# Fitting a minibinder to the loops of a bacterial cytochrome

How can a helical protein grip a surface made largely of loops? This site, on a c-type cytochrome from Sphingobacterium, presented small polar residues, exposed backbone, a few nonpolar side chains and several positive charges. Any polar group buried there would lose its water and need another partner.

Target sequence, possibly one domain of the protein: MTVLNVSYTNFSKALFETKCSSCHATGRSASGRWTFSGYISVKDNIAKINNAVLVTKSMPLGSSLSAKEIELLDAWIKRNSPEN

Starting minibinder, 93 residues: QSRRRAERVRRAIAEEIRRILKNGLPPSARKAGFPPEVVALAFEFARKMLRALDEQDITLEDIKIYIDMLRDSAKPAAKILYPILLPRFRAAQ

The binder initially faced the site mainly with helices 3 and 4. On helix 3, Phe45, Lys48 and Arg51 met the target loop running from Lys57 to Ser63. On helix 4, Met69 lay against target Cys23, Ala30, Met59 and Leu61, while Asp62 and Tyr66 joined the binder's loop residue Glu55 around target Arg33.

Every structure and every shift in binding described here came from computation, and none from measurement. Each variant was built on the running best and compared with it.

## 1. Positions 45 and 55

With p.Phe45Leu/p.Glu55Ala, predicted affinity fell sharply. Binder Phe45 had rested on target Leu61 and Gly62, and Glu55 had formed a salt bridge with target Arg33. Leucine offered less surface and alanine no charge, but no reliable complex emerged to show which mattered. The starting design remained the running best.

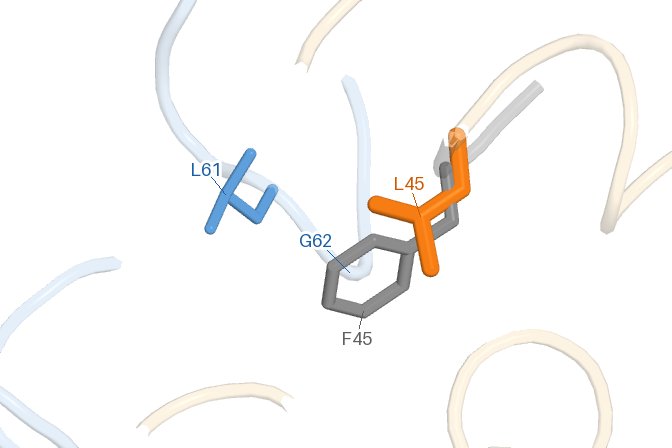
The p.Phe45Leu site beside target Leu61 and Gly62, with the old side chain gray, the new one orange and target residues blue. Each close-up shows one of several predicted models, with close polar atoms joined by dashes; a bond that most other predictions lack is treated as absent in the text.

## 2. Positions 49 and 55

The variant p.Met49Ser/p.Glu55Ile was predicted to bind far more weakly and was discarded. Binder Met49 had only grazed target Leu61, and the new model was too uncertain to read. Both variants so far had removed the Glu55 carboxylate, suggesting that its pairing with target Arg33 mattered, although neither isolated it.

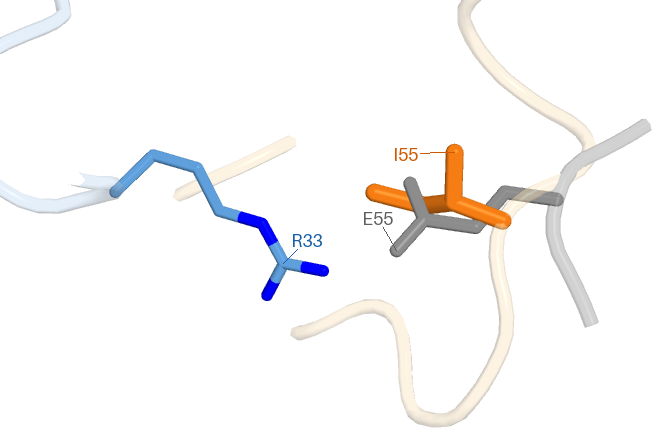
The mutation p.Glu55Ile beside target Arg33.

## 3. Position 52

The modelled interaction got stronger with p.Ala52Leu, which became the running best. On helix 3, alanine had scarcely reached target Ser58, whereas leucine nestled against Ser58, Met59 and Leu61. The longer side chain probably filled spare room and shielded nonpolar surface from water. Elsewhere, some packing was lost, but binder Leu70 reached target Leu61, and Asp72 gained a salt bridge to target Arg28 and a hydrogen bond to the Ser29 backbone.

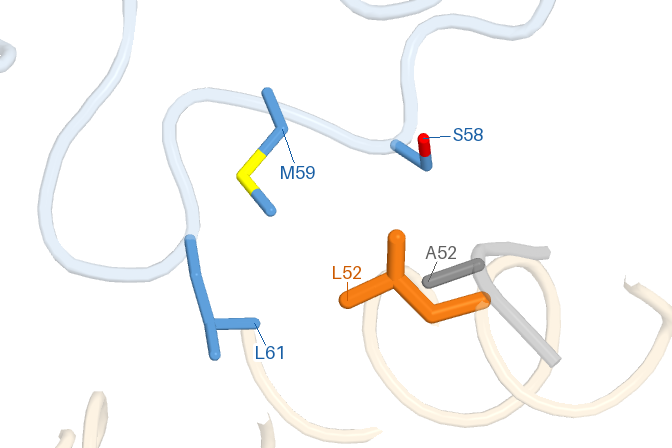
The mutation p.Ala52Leu with target Ser58, Met59 and Leu61.

## 4. Positions 48 and 75

After p.Lys48Leu/p.Lys75Tyr, predicted affinity dropped steeply, and neither mutation was kept. Binder Lys48 had hydrogen-bonded to the backbone of target Pro60 and Ser63, which a leucine side chain could not do. Lys75, in a binder loop, had leaned on target Gly62. With no dependable placement of the new binder, the blame could not be divided.

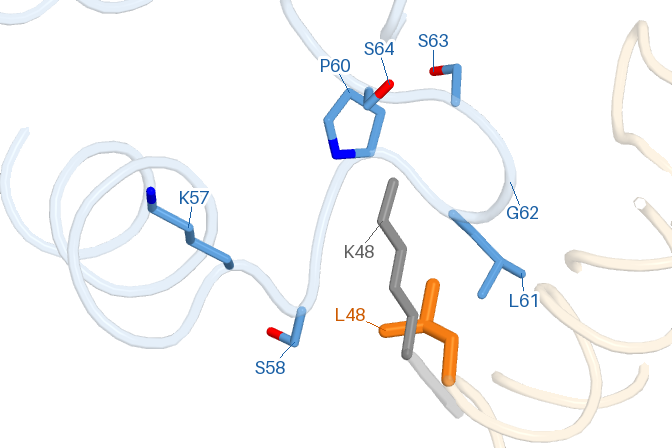
The mutation p.Lys48Leu beside the target loop from Lys57 to Ser64.

## 5. Positions 74 and 75

The variant p.Ala74Lys/p.Lys75Ser was predicted to bind more tightly, and both loop mutations were carried forward. Binder Lys74 merely brushed target Ser22, as alanine had, and Ser75 made less contact with target Gly62 than lysine had. These contacts did not explain the gain.

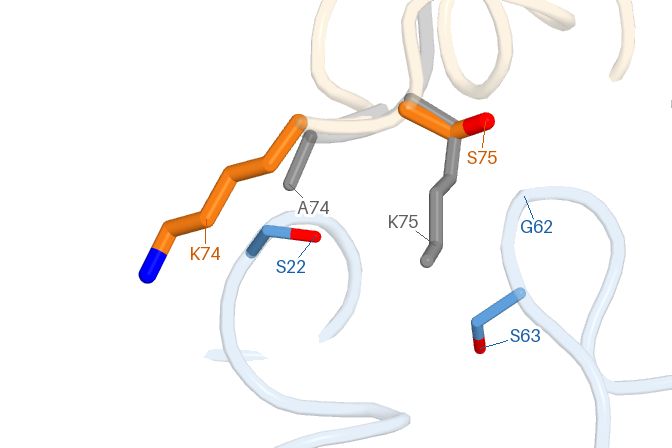
The mutations p.Ala74Lys/p.Lys75Ser near target Ser22, Gly62 and Ser63.

## 6. Position 69

On its own, p.Met69Val made the modelled interaction much weaker, so methionine stayed. Its long, flexible side chain had reached from helix 4 to target Cys23, Ala30, Met59 and Leu61. Valine lost Met59 and only skimmed the others, and binder Leu70 also lost target Leu61. Nonpolar character alone was evidently insufficient without the reach to fill this space.

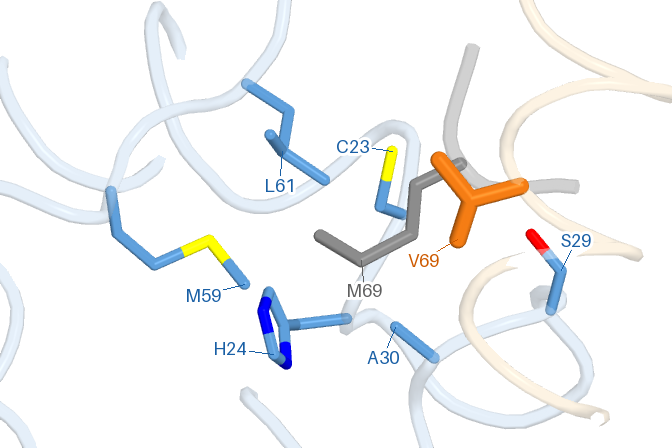
The mutation p.Met69Val among target Cys23, Ala30, Met59 and Leu61.

## 7. Positions 44 and 48

Predicted affinity fell a long way with p.Glu44Asn/p.Lys48Leu, leaving the running best unchanged. On helix 3, Asn44 lost the hydrogen bond that glutamate had made to target Ser64. Leu48 still lay against target Ser58 and Leu61, but gave up the hydrogen bonds to the Pro60 and Ser63 backbone. Together with variant 4, this suggested that the lysine's amino group mattered, though it was never removed alone.

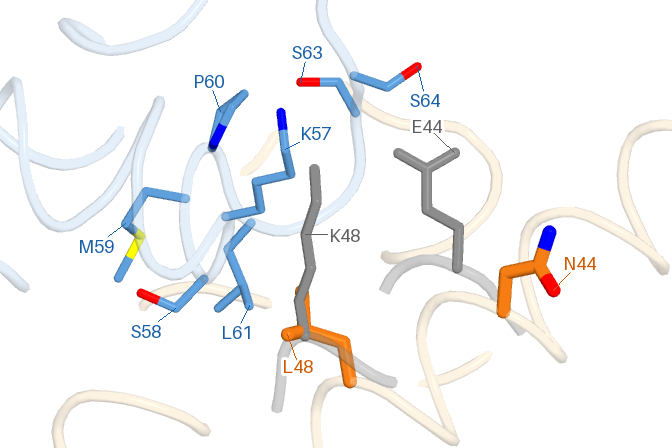
The mutations p.Glu44Asn/p.Lys48Leu near target Ser58, Pro60, Leu61, Ser63 and Ser64.

## 8. Positions 51 and 66

The pair p.Arg51Lys/p.Tyr66Arg was predicted to bind much more weakly and was set aside. Binder Tyr66 had hydrogen-bonded to target Arg33 and lain against both it and Met59. Arginine instead brought a positive charge close to Arg33, a likely source of repulsion. Binder Lys51 also lost the original hydrogen bond to the target Lys57 backbone, retaining just a light touch on Thr56.

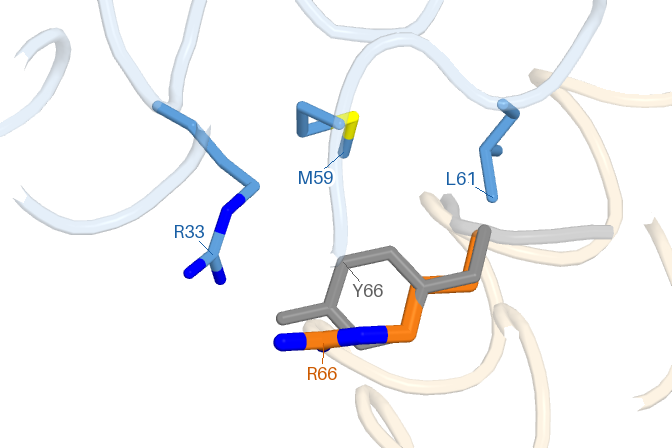
The mutation p.Tyr66Arg with target Arg33, Met59 and Leu61.

## 9. Positions 41 and 75

With p.Leu41Ile/p.Ser75Asp, predicted affinity was essentially unchanged, and the running best stood. Binder position 41, on helix 3, only grazed target Ser64 with either isomer. Asp75 lightly touched target Gly62 and Ser63, much as serine had touched Gly62. Such marginal contacts were consistent with the absence of a clear effect.

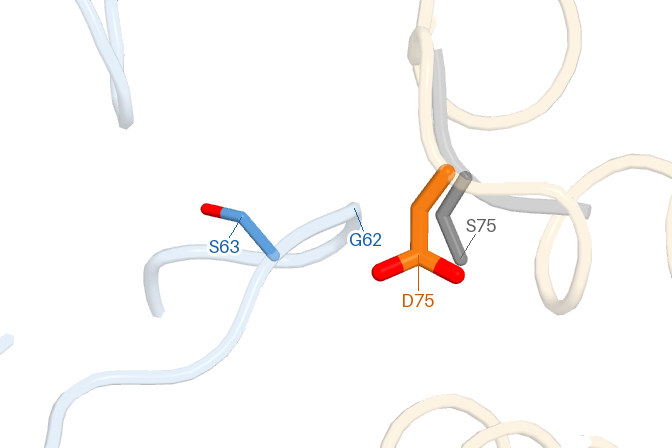
The mutation p.Ser75Asp beside target Gly62 and Ser63.

## 10. Positions 49 and 69

The modelled interaction weakened greatly with p.Met49Val/p.Met69Gln, and both methionines were retained. Binder Val49 preserved contact with target Leu61. Gln69 still met target Cys23, Ala30 and Leu61, but lost Met59, while binder Leu70 again lost Leu61. Glutamine had roughly methionine's length but put a polar amide in largely nonpolar surroundings. That made it the likelier cause, though Val49 could have contributed.

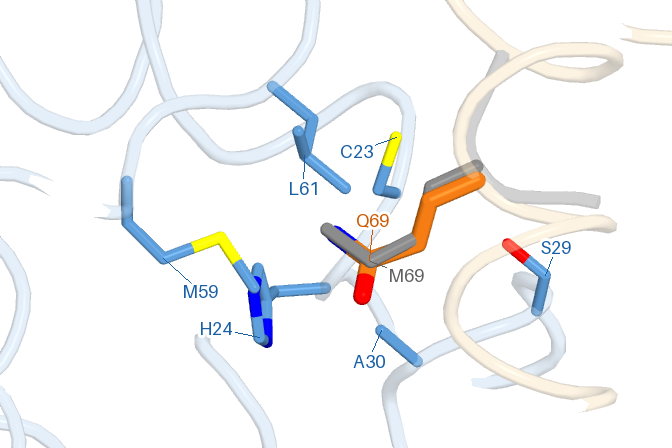
The mutation p.Met69Gln among target Cys23, Ala30, Met59 and Leu61.

## 11. Position 72

Predicted affinity fell with p.Asp72Thr, so aspartate was kept. In the running best, this helix 4 residue lay against target Cys23 and hydrogen-bonded to both the backbone and side chain of Ser29. Threonine lost those bonds and hardly reached Cys23, and binder Met69 slipped off target Ala30. A neutral hydroxyl apparently could not replace the carboxylate.

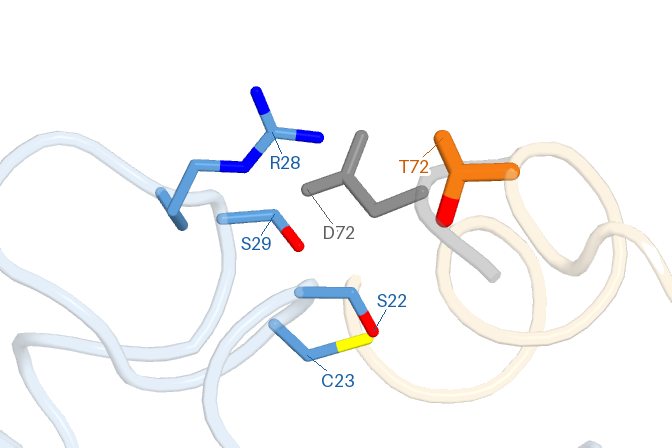
The mutation p.Asp72Thr near target Cys23, Arg28 and Ser29.

## 12. Positions 72 and 74

For p.Asp72Leu/p.Lys74Gln, the fall in predicted affinity was large, and the variant was dropped. Binder Leu72 only skimmed target Ser22, Arg28 and Ser29, with no polar side-chain atoms to restore the Ser29 hydrogen bonds. Gln74 lost lysine's faint contact with target Ser22. The result fitted a preference for aspartate at 72, but the second mutation prevented a direct comparison of leucine with threonine.

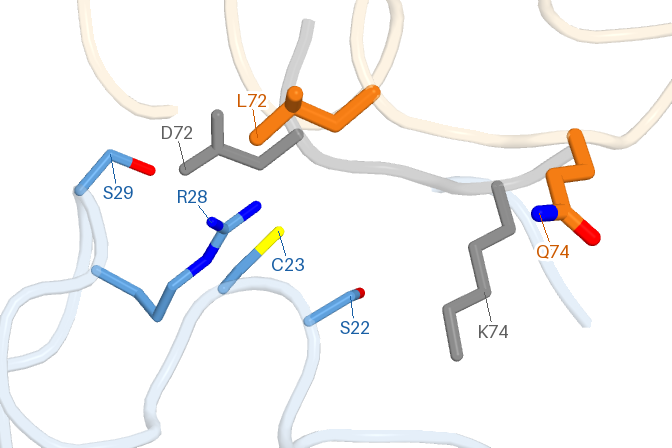
The mutations p.Asp72Leu/p.Lys74Gln near target Ser22, Arg28 and Ser29.

## 13. Positions 34 and 51

The variant p.Phe34Tyr/p.Arg51Lys was predicted to bind more tightly and became the running best. Binder position 34, in a loop, made no lasting target contact before or after. Lys51 stayed against target Ser58 and hydrogen-bonded to the backbone of Thr56, where arginine had used Lys57. Neither mutation could be credited alone. However, Lys51 was tolerated here, which pointed to Arg66 as the main problem in variant 8.

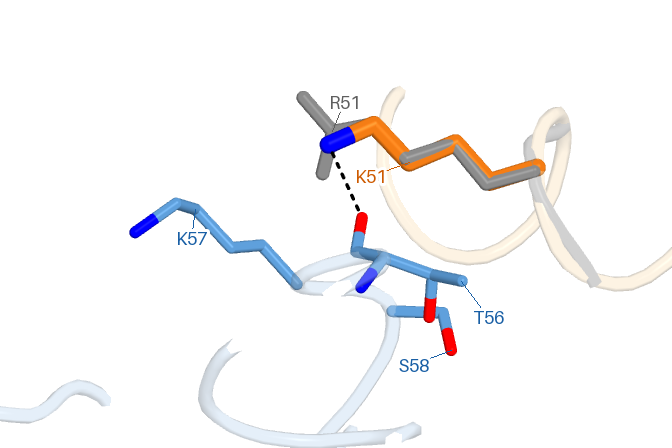
The mutation p.Arg51Lys with target Thr56, Lys57 and Ser58.

## 14. Positions 52 and 74

Under p.Leu52Phe/p.Lys74Arg, the modelled interaction became far weaker, and neither mutation was retained. Binder Leu52 had fitted against target Ser58, Met59 and Leu61, and Lys74 now rested on target Ser22. A rigid ring may have overfilled the space that suited leucine, but the new complex was too uncertain to confirm this or to clear Arg74.

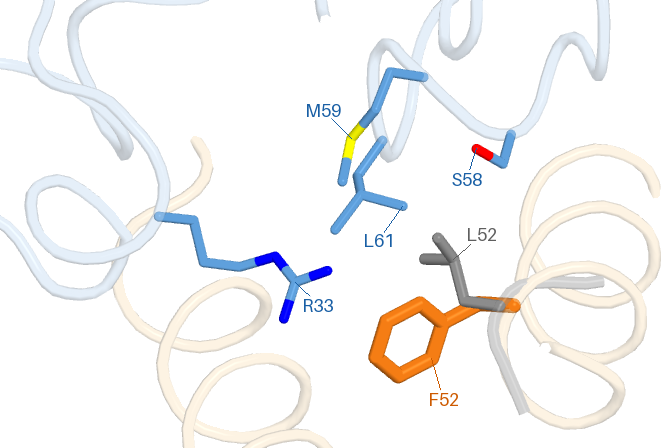
The mutation p.Leu52Phe with target Ser58, Met59 and Leu61.

## 15. Position 45

Predicted affinity rose with p.Phe45Thr, which was carried forward. Binder Phe45 had covered target Leu61, Gly62 and Ser63. Threonine kept Leu61 and Gly62 and added a hydrogen bond to the Gly62 backbone. Binder Leu41 settled against target Gly62 and Ser63, and Ser75 hydrogen-bonded to Gly62, although contacts from binder Glu44, Leu70 and Ser73 disappeared. A small polar side chain plausibly suited the exposed backbone at this glycine better than a ring.

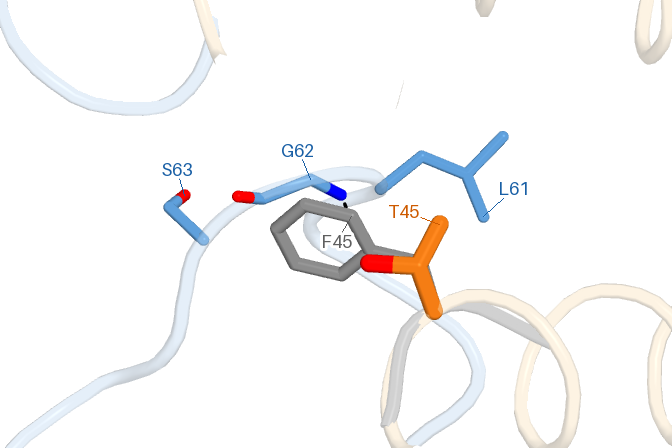
The mutation p.Phe45Thr with target Leu61, Gly62 and Ser63.

## 16. Position 41

With p.Leu41Phe, the binder was predicted to bind more weakly, so leucine stayed. Leu41 had lain against target Gly62 and Ser63, whereas phenylalanine held no persistent target contact. The bulkier ring presumably could not settle into the same place.

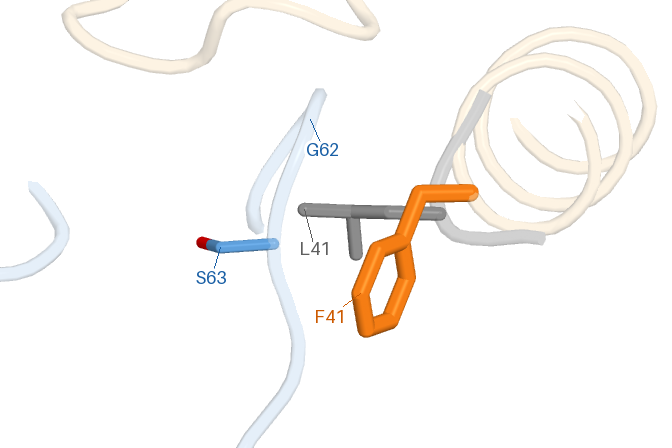
The mutation p.Leu41Phe near target Gly62 and Ser63.

## The resulting design

The overall best was variant 15, carrying p.Phe34Tyr/p.Phe45Thr/p.Arg51Lys/p.Ala52Leu/p.Ala74Lys/p.Lys75Ser. Its interface was modelled with confidence, and it was predicted to bind far more tightly than the starting design.

Final sequence: QSRRRAERVRRAIAEEIRRILKNGLPPSARKAGYPPEVVALAFETARKMLKLLDEQDITLEDIKIYIDMLRDSKSPAAKILYPILLPRFRAAQ

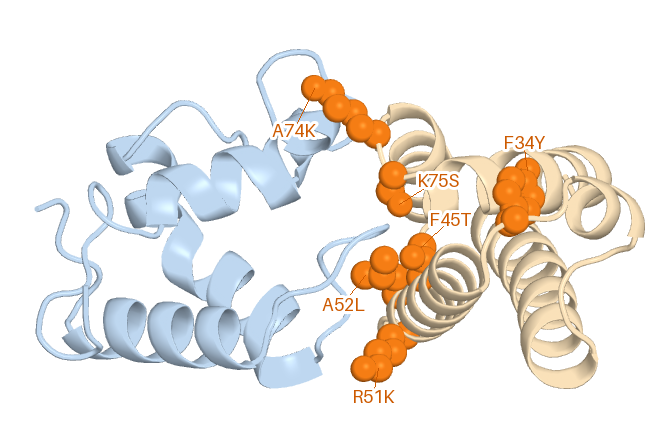
The whole final complex, with the target pale blue, the binder pale orange and side chains that differ from the start as orange spheres.

## What this target asked of a binder

The predictions favored a fitted nonpolar center, with binder Leu52 and Met69 against target Met59 and Leu61, and Met49 alongside. Position 69 needed reach and apparently a nonpolar character, while position 52 did best with a medium-sized aliphatic side chain.

Around that center, they favored hydrogen bonds to the target's backbone: binder Thr45 to Gly62, Lys48 to Pro60 and Ser63, and Lys51 to Thr56 and Lys57. Binder Asp72 engaged target Ser29 and Arg28, while Glu55, Asp62 and Tyr66 supplied acidic and hydrogen-bonding partners for target Arg33. Support was clearest for Thr45, Leu52, Met69 and Asp72, each tested alone. Positions 48, 51, 55 and 66 changed only in pairs, and Asp62 was never varied.

The predictions argued against shortening Met69, removing the Asp72 carboxylate or placing an aromatic ring at 41. More tentatively, they disfavored a ring at 52, nonpolar replacements for Lys48 or Glu55, and a positive charge at 66 facing target Arg33.